Q: The target is an LprI family lysozyme inhibitor protein from an unclassified Pseudomonas: MDKASSTVAMSSCIQAETQLQDQRLNKVYKQLITKLESGPQKSLRDVQRQWIAYRDANCKFHVQASGGTMAQLEGGMCVLDMTRERAAELERVLSPGQ

The starting nanobody, numbered sequentially, is: EVQLVESGGGLVQPGGSLRLSCAASGGKLSKYIMGWFRQAPGKEREFVAAIKPGRGYTAYADSVKGRFTISADNSKNTAYLQMNSLKPEDTAVYYCAKLGYDGDFDWGQGTLVTVSS

Structure prediction before any mutation:
Amino acid sequence: MDKASSTVAMSSCIQAETQLQDQRLNKVYKQLITKLESGPQKSLRDVQRQWIAYRDANCKFHVQASGGTMAQLEGGMCVLDMTRERAAELERVLSPGQ
Amino acid sequence: EVQLVESGGGLVQPGGSLRLSCAASGGKLSKYIMGWFRQAPGKEREFVAAIKPGRGYTAYADSVKGRFTISADNSKNTAYLQMNSLKPEDTAVYYCAKLGYDGDFDWGQGTLVTVSS
Repeated sequence: MDKASSTVAMSSCIQAETQLQDQRLNKVYKQLITKLESGPQKSLRDVQRQWIAYRDANCKFHVQASGGTMAQLEGGMCVLDMTRERAAELERVLSPGQ
Repeated sequence: EVQLVESGGGLVQPGGSLRLSCAASGGKLSKYIMGWFRQAPGKEREFVAAIKPGRGYTAYADSVKGRFTISADNSKNTAYLQMNSLKPEDTAVYYCAKLGYDGDFDWGQGTLVTVSS
């Protein structure tokens, strides 16, 4: 098995799914900005900025702690996972309930 | 040295379900990125799903998203692929793989999944 081909396939899927989750997050963020009163709206802008910085720093830390050549794949999976979870979190804020 | 043993393949009708297992020995699964790949007759091996068992990060190929779920049980040192809503195009030999520290894949022997009426 060609390890470069398998790594590229995995990385491509991670990147594509991250793009989809980023689009999902941006969509719900814009919906919330439109719906919220000005006070909470300002809070969300501030929190989202901090969350982006935290996500990037956190995933960088996990990559550094792991070390080695799989760091890029692990970093990509970390960003994907955190972005997916944040989108879901904001979706719950937009539509609270069961 | 980590060794991978796959199980759970078989014949199933379209719309059916199967759960594949990948038991690891000789090391902790949580130290690696684990993946499932598949190879249909006459086709190249394609990526299906990946997990970082220690952290639970997952990724899926578009063709299986929403139908397949990868998971891991660290206490059993085993990764799983739950396959639901199976289609004839899911017919393939499924390979468990680990991606080691140096970027090398180590592969299991494969387990055949046949989806046919």

All structures here, and all gains, losses and neutral effects, are computed rather than measured.

Binder R55 contacts target H62 and E74, while F105 rests against target S6 and M10. Does R55G with F105A help or hurt?

A: It hurts badly, and no reliable pose is predicted. Trimming both large side chains probably sacrifices polar contacts and packing together.

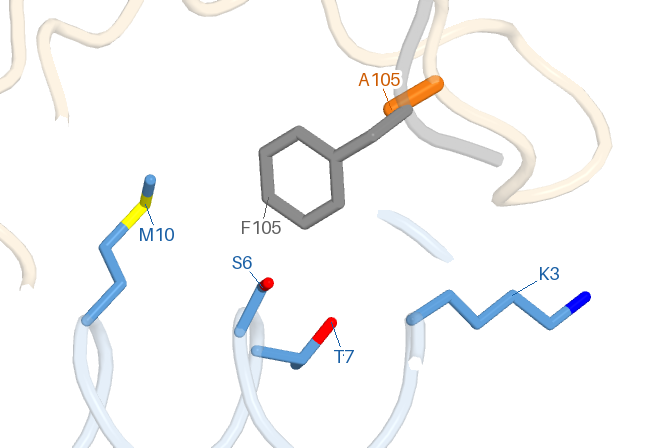
F105A overlaid on the starting pose near target S6 and M10, with the old side chain gray, the new orange and target residues blue. Throughout, dashed lines are the polar contacts of just the one model drawn; the discussion ignores those that don't recur across predictions.

Q: In CDR3, L99 meets target M70, Y101 meets G68 and T69, and glycines 100 and 103 graze the target. What do L99M, G100L, Y101S and G103L do to the complex?

A: They are predicted to strengthen it, making this the reference. M99 reaches target M10, L103 meets A4, and S101 rests on T69, which the L100 backbone hydrogen-bonds. Binder D102 also gains backbone bonds, suggesting a better-seated loop.

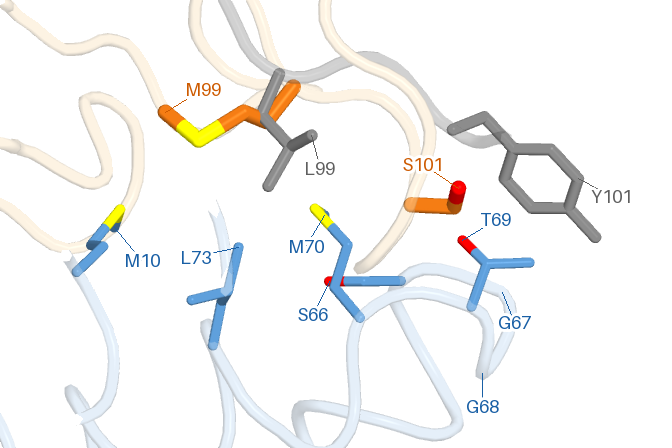
Y101S and L99M near target M10, T69 and M70.

Q: Binder K31 brushes target M70, S101 touches T69, D102 hydrogen-bonds the Q72 and L73 backbone, and D104 pairs with K3. Would K31Y, S101L, D102M and D104Q together bind less well?

A: Yes, far less well by prediction, with no credible pose. Losing both aspartates may unmoor CDR3.

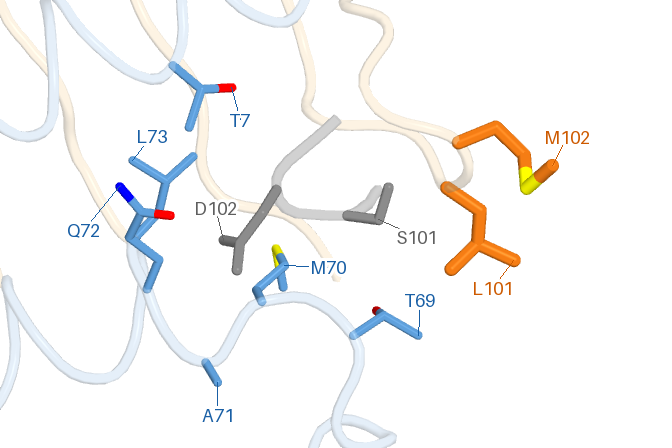
D102M and S101L overlaid on the reference pose near target T69, Q72 and L73.

Q: Judge R55W, Y57N, S101Y and F105A, whose original residues touch target H62, M77, T69 and S6 respectively. Does binding drop?

A: Yes, predicted binding drops steeply and the pose becomes uncertain. Both CDR2 and CDR3 contacts are altered, so the cause cannot be singled out.

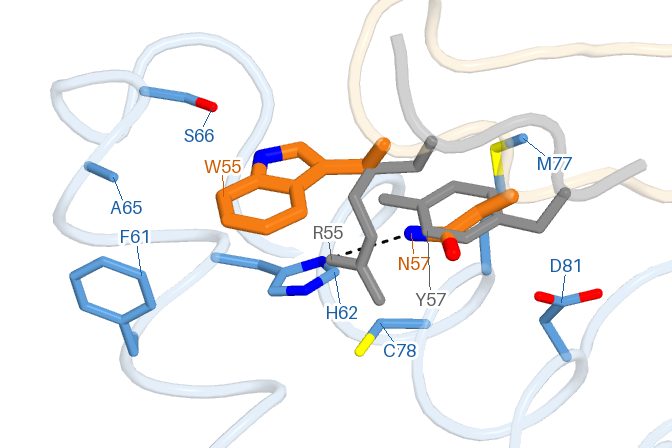
Y57N and R55W near target H62, M77 and D81.

Q: In CDR2, A50 touches target M10 and M77, and Y57 covers M77, C78 and D81. With A50M and Y57K, would binding suffer?

A: Yes, severely in the model. M50 adds target I14 and L73, but K57 loses C78 and binder R55 loses its H62 hydrogen bond. The bulkier methionine may displace its neighbours.

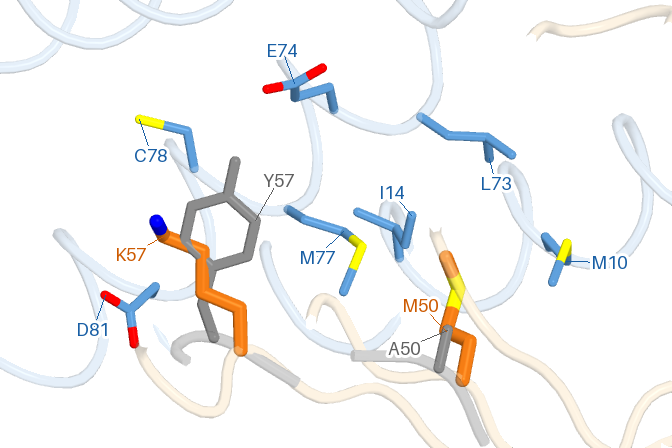
Y57K and A50M near target M10, I14, M77 and D81.

Q: Binder T58 only skims target M77, L80 and R84. Does T58V help or hurt?

A: Neither, by prediction. The similarly sized valine skims the same residues, so the hydroxyl seems dispensable.

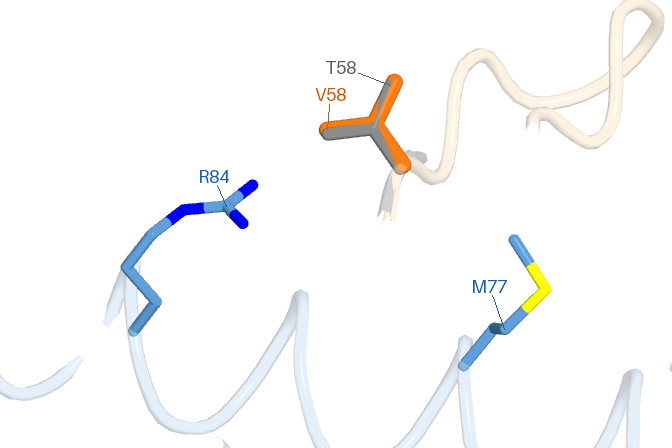
T58V near target M77 and R84.

Q: Binder K52 lies against target E74, and S101 against T69. What do K52T and S101N do to the complex?

A: They weaken it in the model. T52 meets target M77 instead, and CDR3 loses backbone bonds to T69. Removing a positive charge beside the glutamate may contribute.

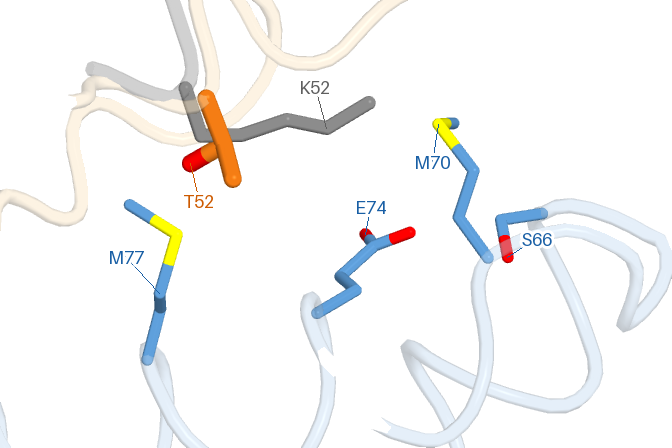
K52T near target E74 and M77.

Q: Binder I33, A50 and Y57 all touch target M77, while D102 grips the T69 to L73 stretch. Would I33Q, A50E, Y57W and D102N bind less well?

A: Yes, much less well, with no dependable pose predicted. Glutamine and glutamate probably suit this methionine-rich surface poorly, though the other substitutions may matter too.

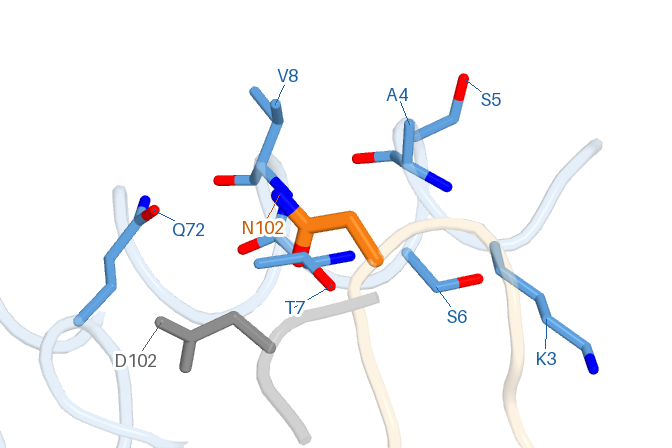
D102N overlaid on the reference pose near target T7 and Q72.

Q: Binder Y57 covers target M77, C78 and D81, and the L100 backbone bonds to T69. Judge Y57F with L100F: does binding drop?

A: No, it is predicted to hold steady. F57 keeps that packing and adds target H62, while F100 keeps a bond that needs no particular side chain.

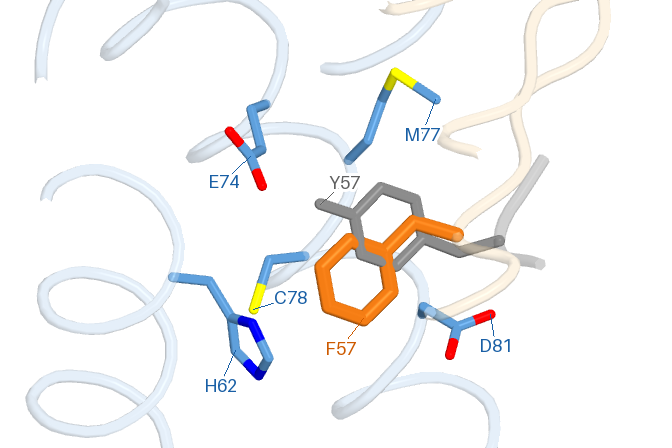
Y57F near target H62, M77, C78 and D81.

Q: Binder R55 hydrogen-bonds target H62, and T58 skims R84. With R55I and T58A, would binding suffer?

A: Yes, predicted binding suffers greatly. The A58 backbone bonds to target R84, but I55 hardly reaches H62 and binder D102 loses backbone bonds. Isoleucine's lack of polar groups is one plausible cause.

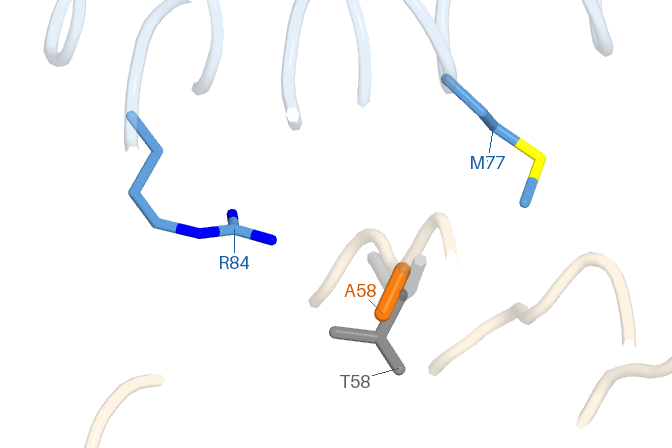
T58A near target M77 and R84.

Q: Binder D102 bonds to target T7, T69, Q72 and L73. Does D102G help or hurt?

A: It is predicted to hurt. Glycine merely brushes target T7 and M70. The aspartate likely caps the helix beginning near target A71, accepting hydrogen bonds from exposed backbone amides.

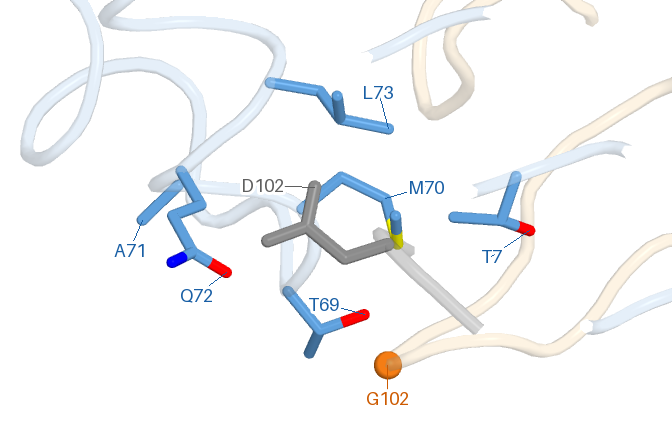
D102G near target T7, M70, Q72 and L73.

Q: In CDR2, G54 has no lasting target contact, and T58 skims target R84. What do G54S and T58V do to the complex?

A: They strengthen it by prediction, giving a new reference. The V58 backbone bonds to target R84, while S54 stays clear. Since T58V alone is neutral, serine may help by shaping the loop, but the contacts don't establish that.

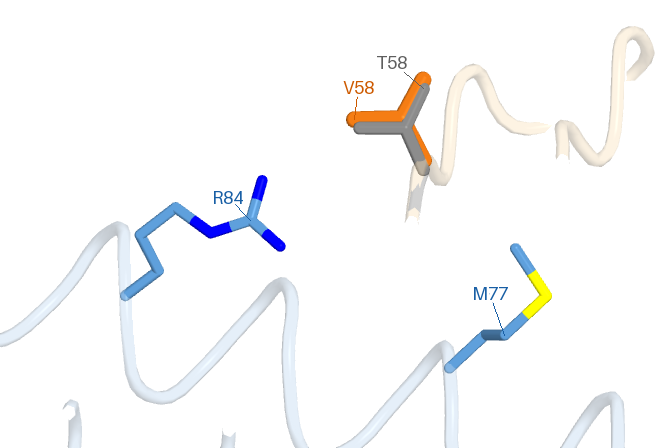
T58V near target M77 and R84.

Q: Binder Y57 covers target M77, L100 grazes T69, D102 bonds to A71 through L73, and F105 meets S6 and L73. Would Y57F, L100R, D102S and F105Y bind less well?

A: Yes, far less well, and the model finds no convincing pose. Losing the aspartate is a suspect, given D102G, but is not isolated here.

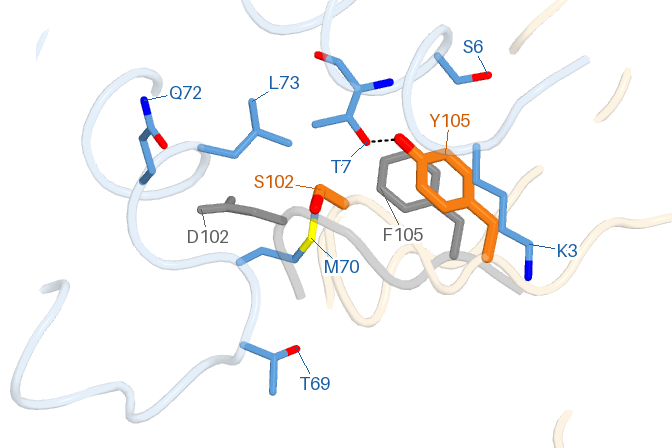
D102S and F105Y near target S6, Q72 and L73.

Q: Judge F105L alone, replacing that ring against target S6 and L73. Does binding drop?

A: No, predicted binding climbs, and this becomes the reference. L105 packs against target K3 and bonds to it through its backbone. Binder L103 gains a backbone bond with target A4, and D106 a salt bridge with K3. Leucine may fit this helix better than a ring, while still offering hydrophobic bulk.

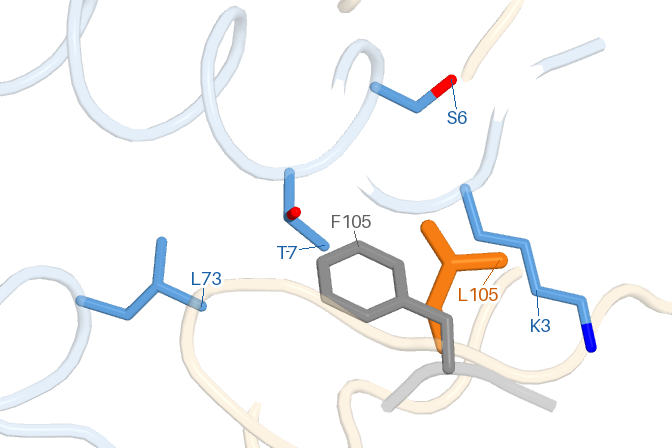
F105L near target K3, S6 and L73.

Q: Y32 in CDR1 makes no stable target contact, while Y57 covers target M77, C78 and D81. With Y32S and Y57T, would binding suffer?

A: No, it is expected to improve, and both carry forward. T57 packs against target M77 and L80 and hydrogen-bonds D81, which binder R55 now pairs with. The smaller residue may open access to that acid, though S32, still out of contact, could contribute indirectly.

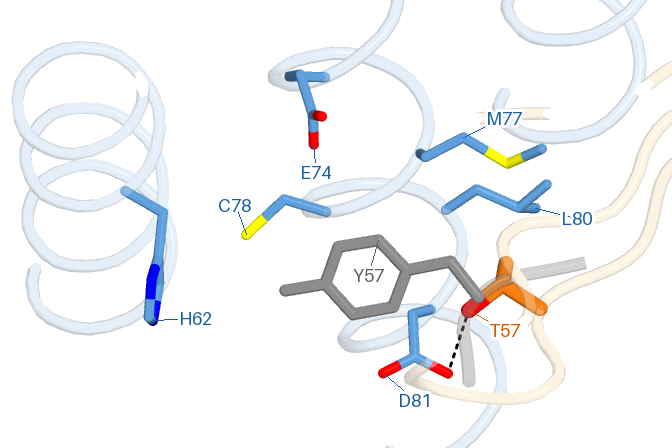
Y57T near target M77, L80 and D81.

Q: Binder I51 grazes target M77, and K52 forms a salt bridge with E74. Does I51T with K52I help or hurt?

A: It hurts greatly in the model. I52 touches target E74 without balancing its charge, and binder R55 and T57 lose their polar links to D81. As with K52T, the lysine's charge seems to be missed.

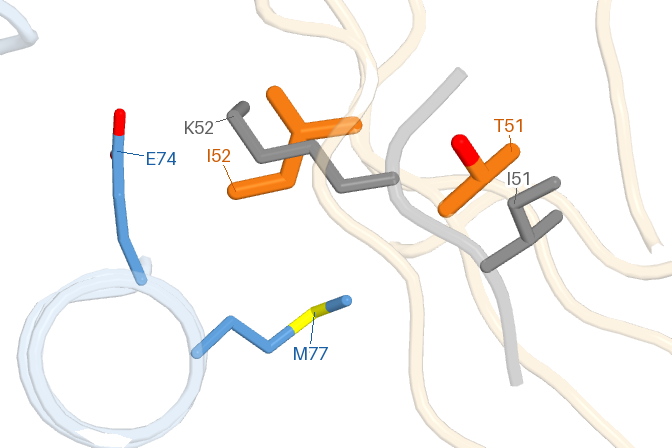
K52I and I51T near target E74 and M77.

Q: The binder's V58 backbone bonds to target R84. What does V58L do to the complex?

A: It is predicted to weaken it. That bond survives and several CDR3 contacts shift, which doesn't clearly explain the loss.

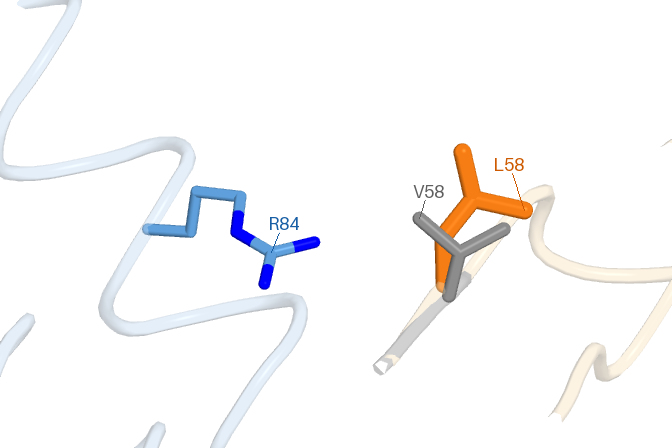
V58L near target R84.

Q: Binder L103 and L105 hold target A4 and K3 through packing and backbone bonds. Would L103R with L105F bind less well?

A: Yes, far less well by prediction. F105 moves to target S6, T7 and M10, R103 only brushes K3 and T7, and both backbone bonds vanish. Arginine may also be repelled by target K3.

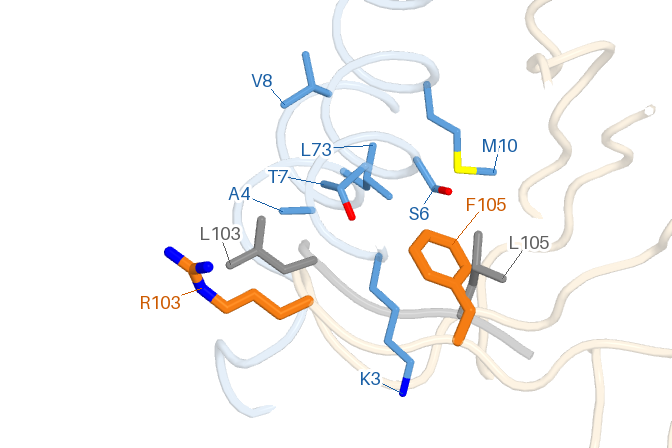
L105F and L103R near target K3, A4, S6 and T7.

Q: Binder M34 grazes target M10, L103 holds A4, and D104 and L105 engage K3. Judge M34W, L103F, D104W and L105E: does binding drop?

A: Yes, sharply in the prediction. E105 hydrogen-bonds target S6, but F103 leaves A4 and W104 cannot keep the K3 salt bridge. The larger rings probably fit poorly here.

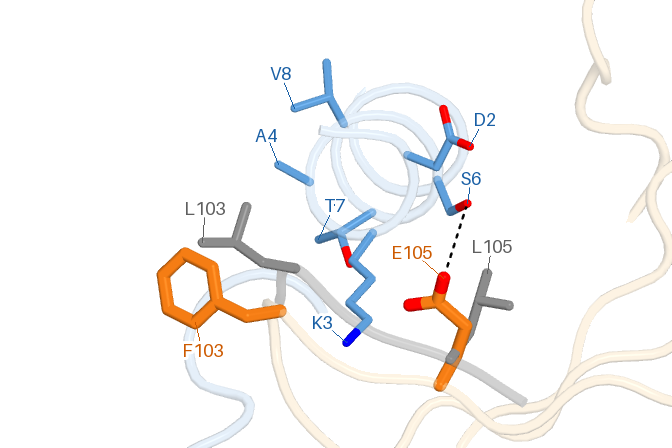
L105E and L103F near target K3, A4 and S6.

Q: Which design is best overall?

A: The Y32S and Y57T mutant, which retains G54S, T58V, L99M, G100L, Y101S, G103L and F105L, is predicted to bind far better than the start: EVQLVESGGGLVQPGGSLRLSCAASGGKLSKSIMGWFRQAPGKEREFVAAIKPSRGTVAYADSVKGRFTISADNSKNTAYLQMNSLKPEDTAVYYCAKMLSDLDLDWGQGTLVTVSS

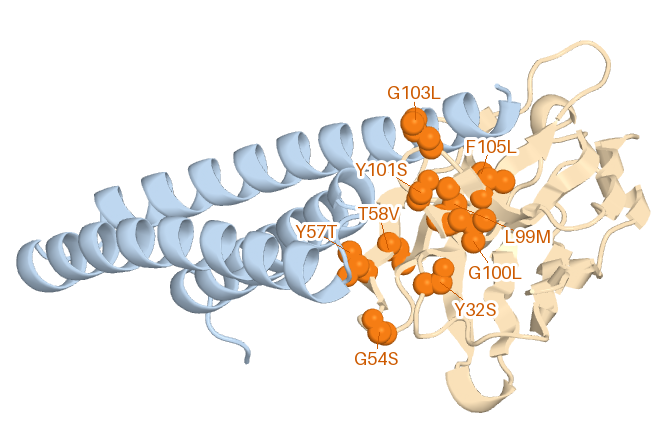
The final complex, with the target pale blue, the binder pale orange and changed side chains as orange spheres.

Q: What does this target want from a binder?

A: The predictions favor hydrophobic side chains over target M10, L73 and M77, supplied by binder I33, F37, F47, M99 and a small A50. Around these they favor complementary charges: binder K52 with target E74, R55 with D81 and E85, K65 with E17, and D104 with K3. Binder T57 adds a hydrogen bond to target D81.

In CDR3 they favor D102 against the target's A71 to L73 backbone, and leucines at binder 103 and 105 along its first helix. They disfavor losing that aspartate, restoring a ring at 105 or putting leucine at 58. Removing K52 or R55, or enlarging A50, also looks unfavorable, though those substitutions appear only in combination with others.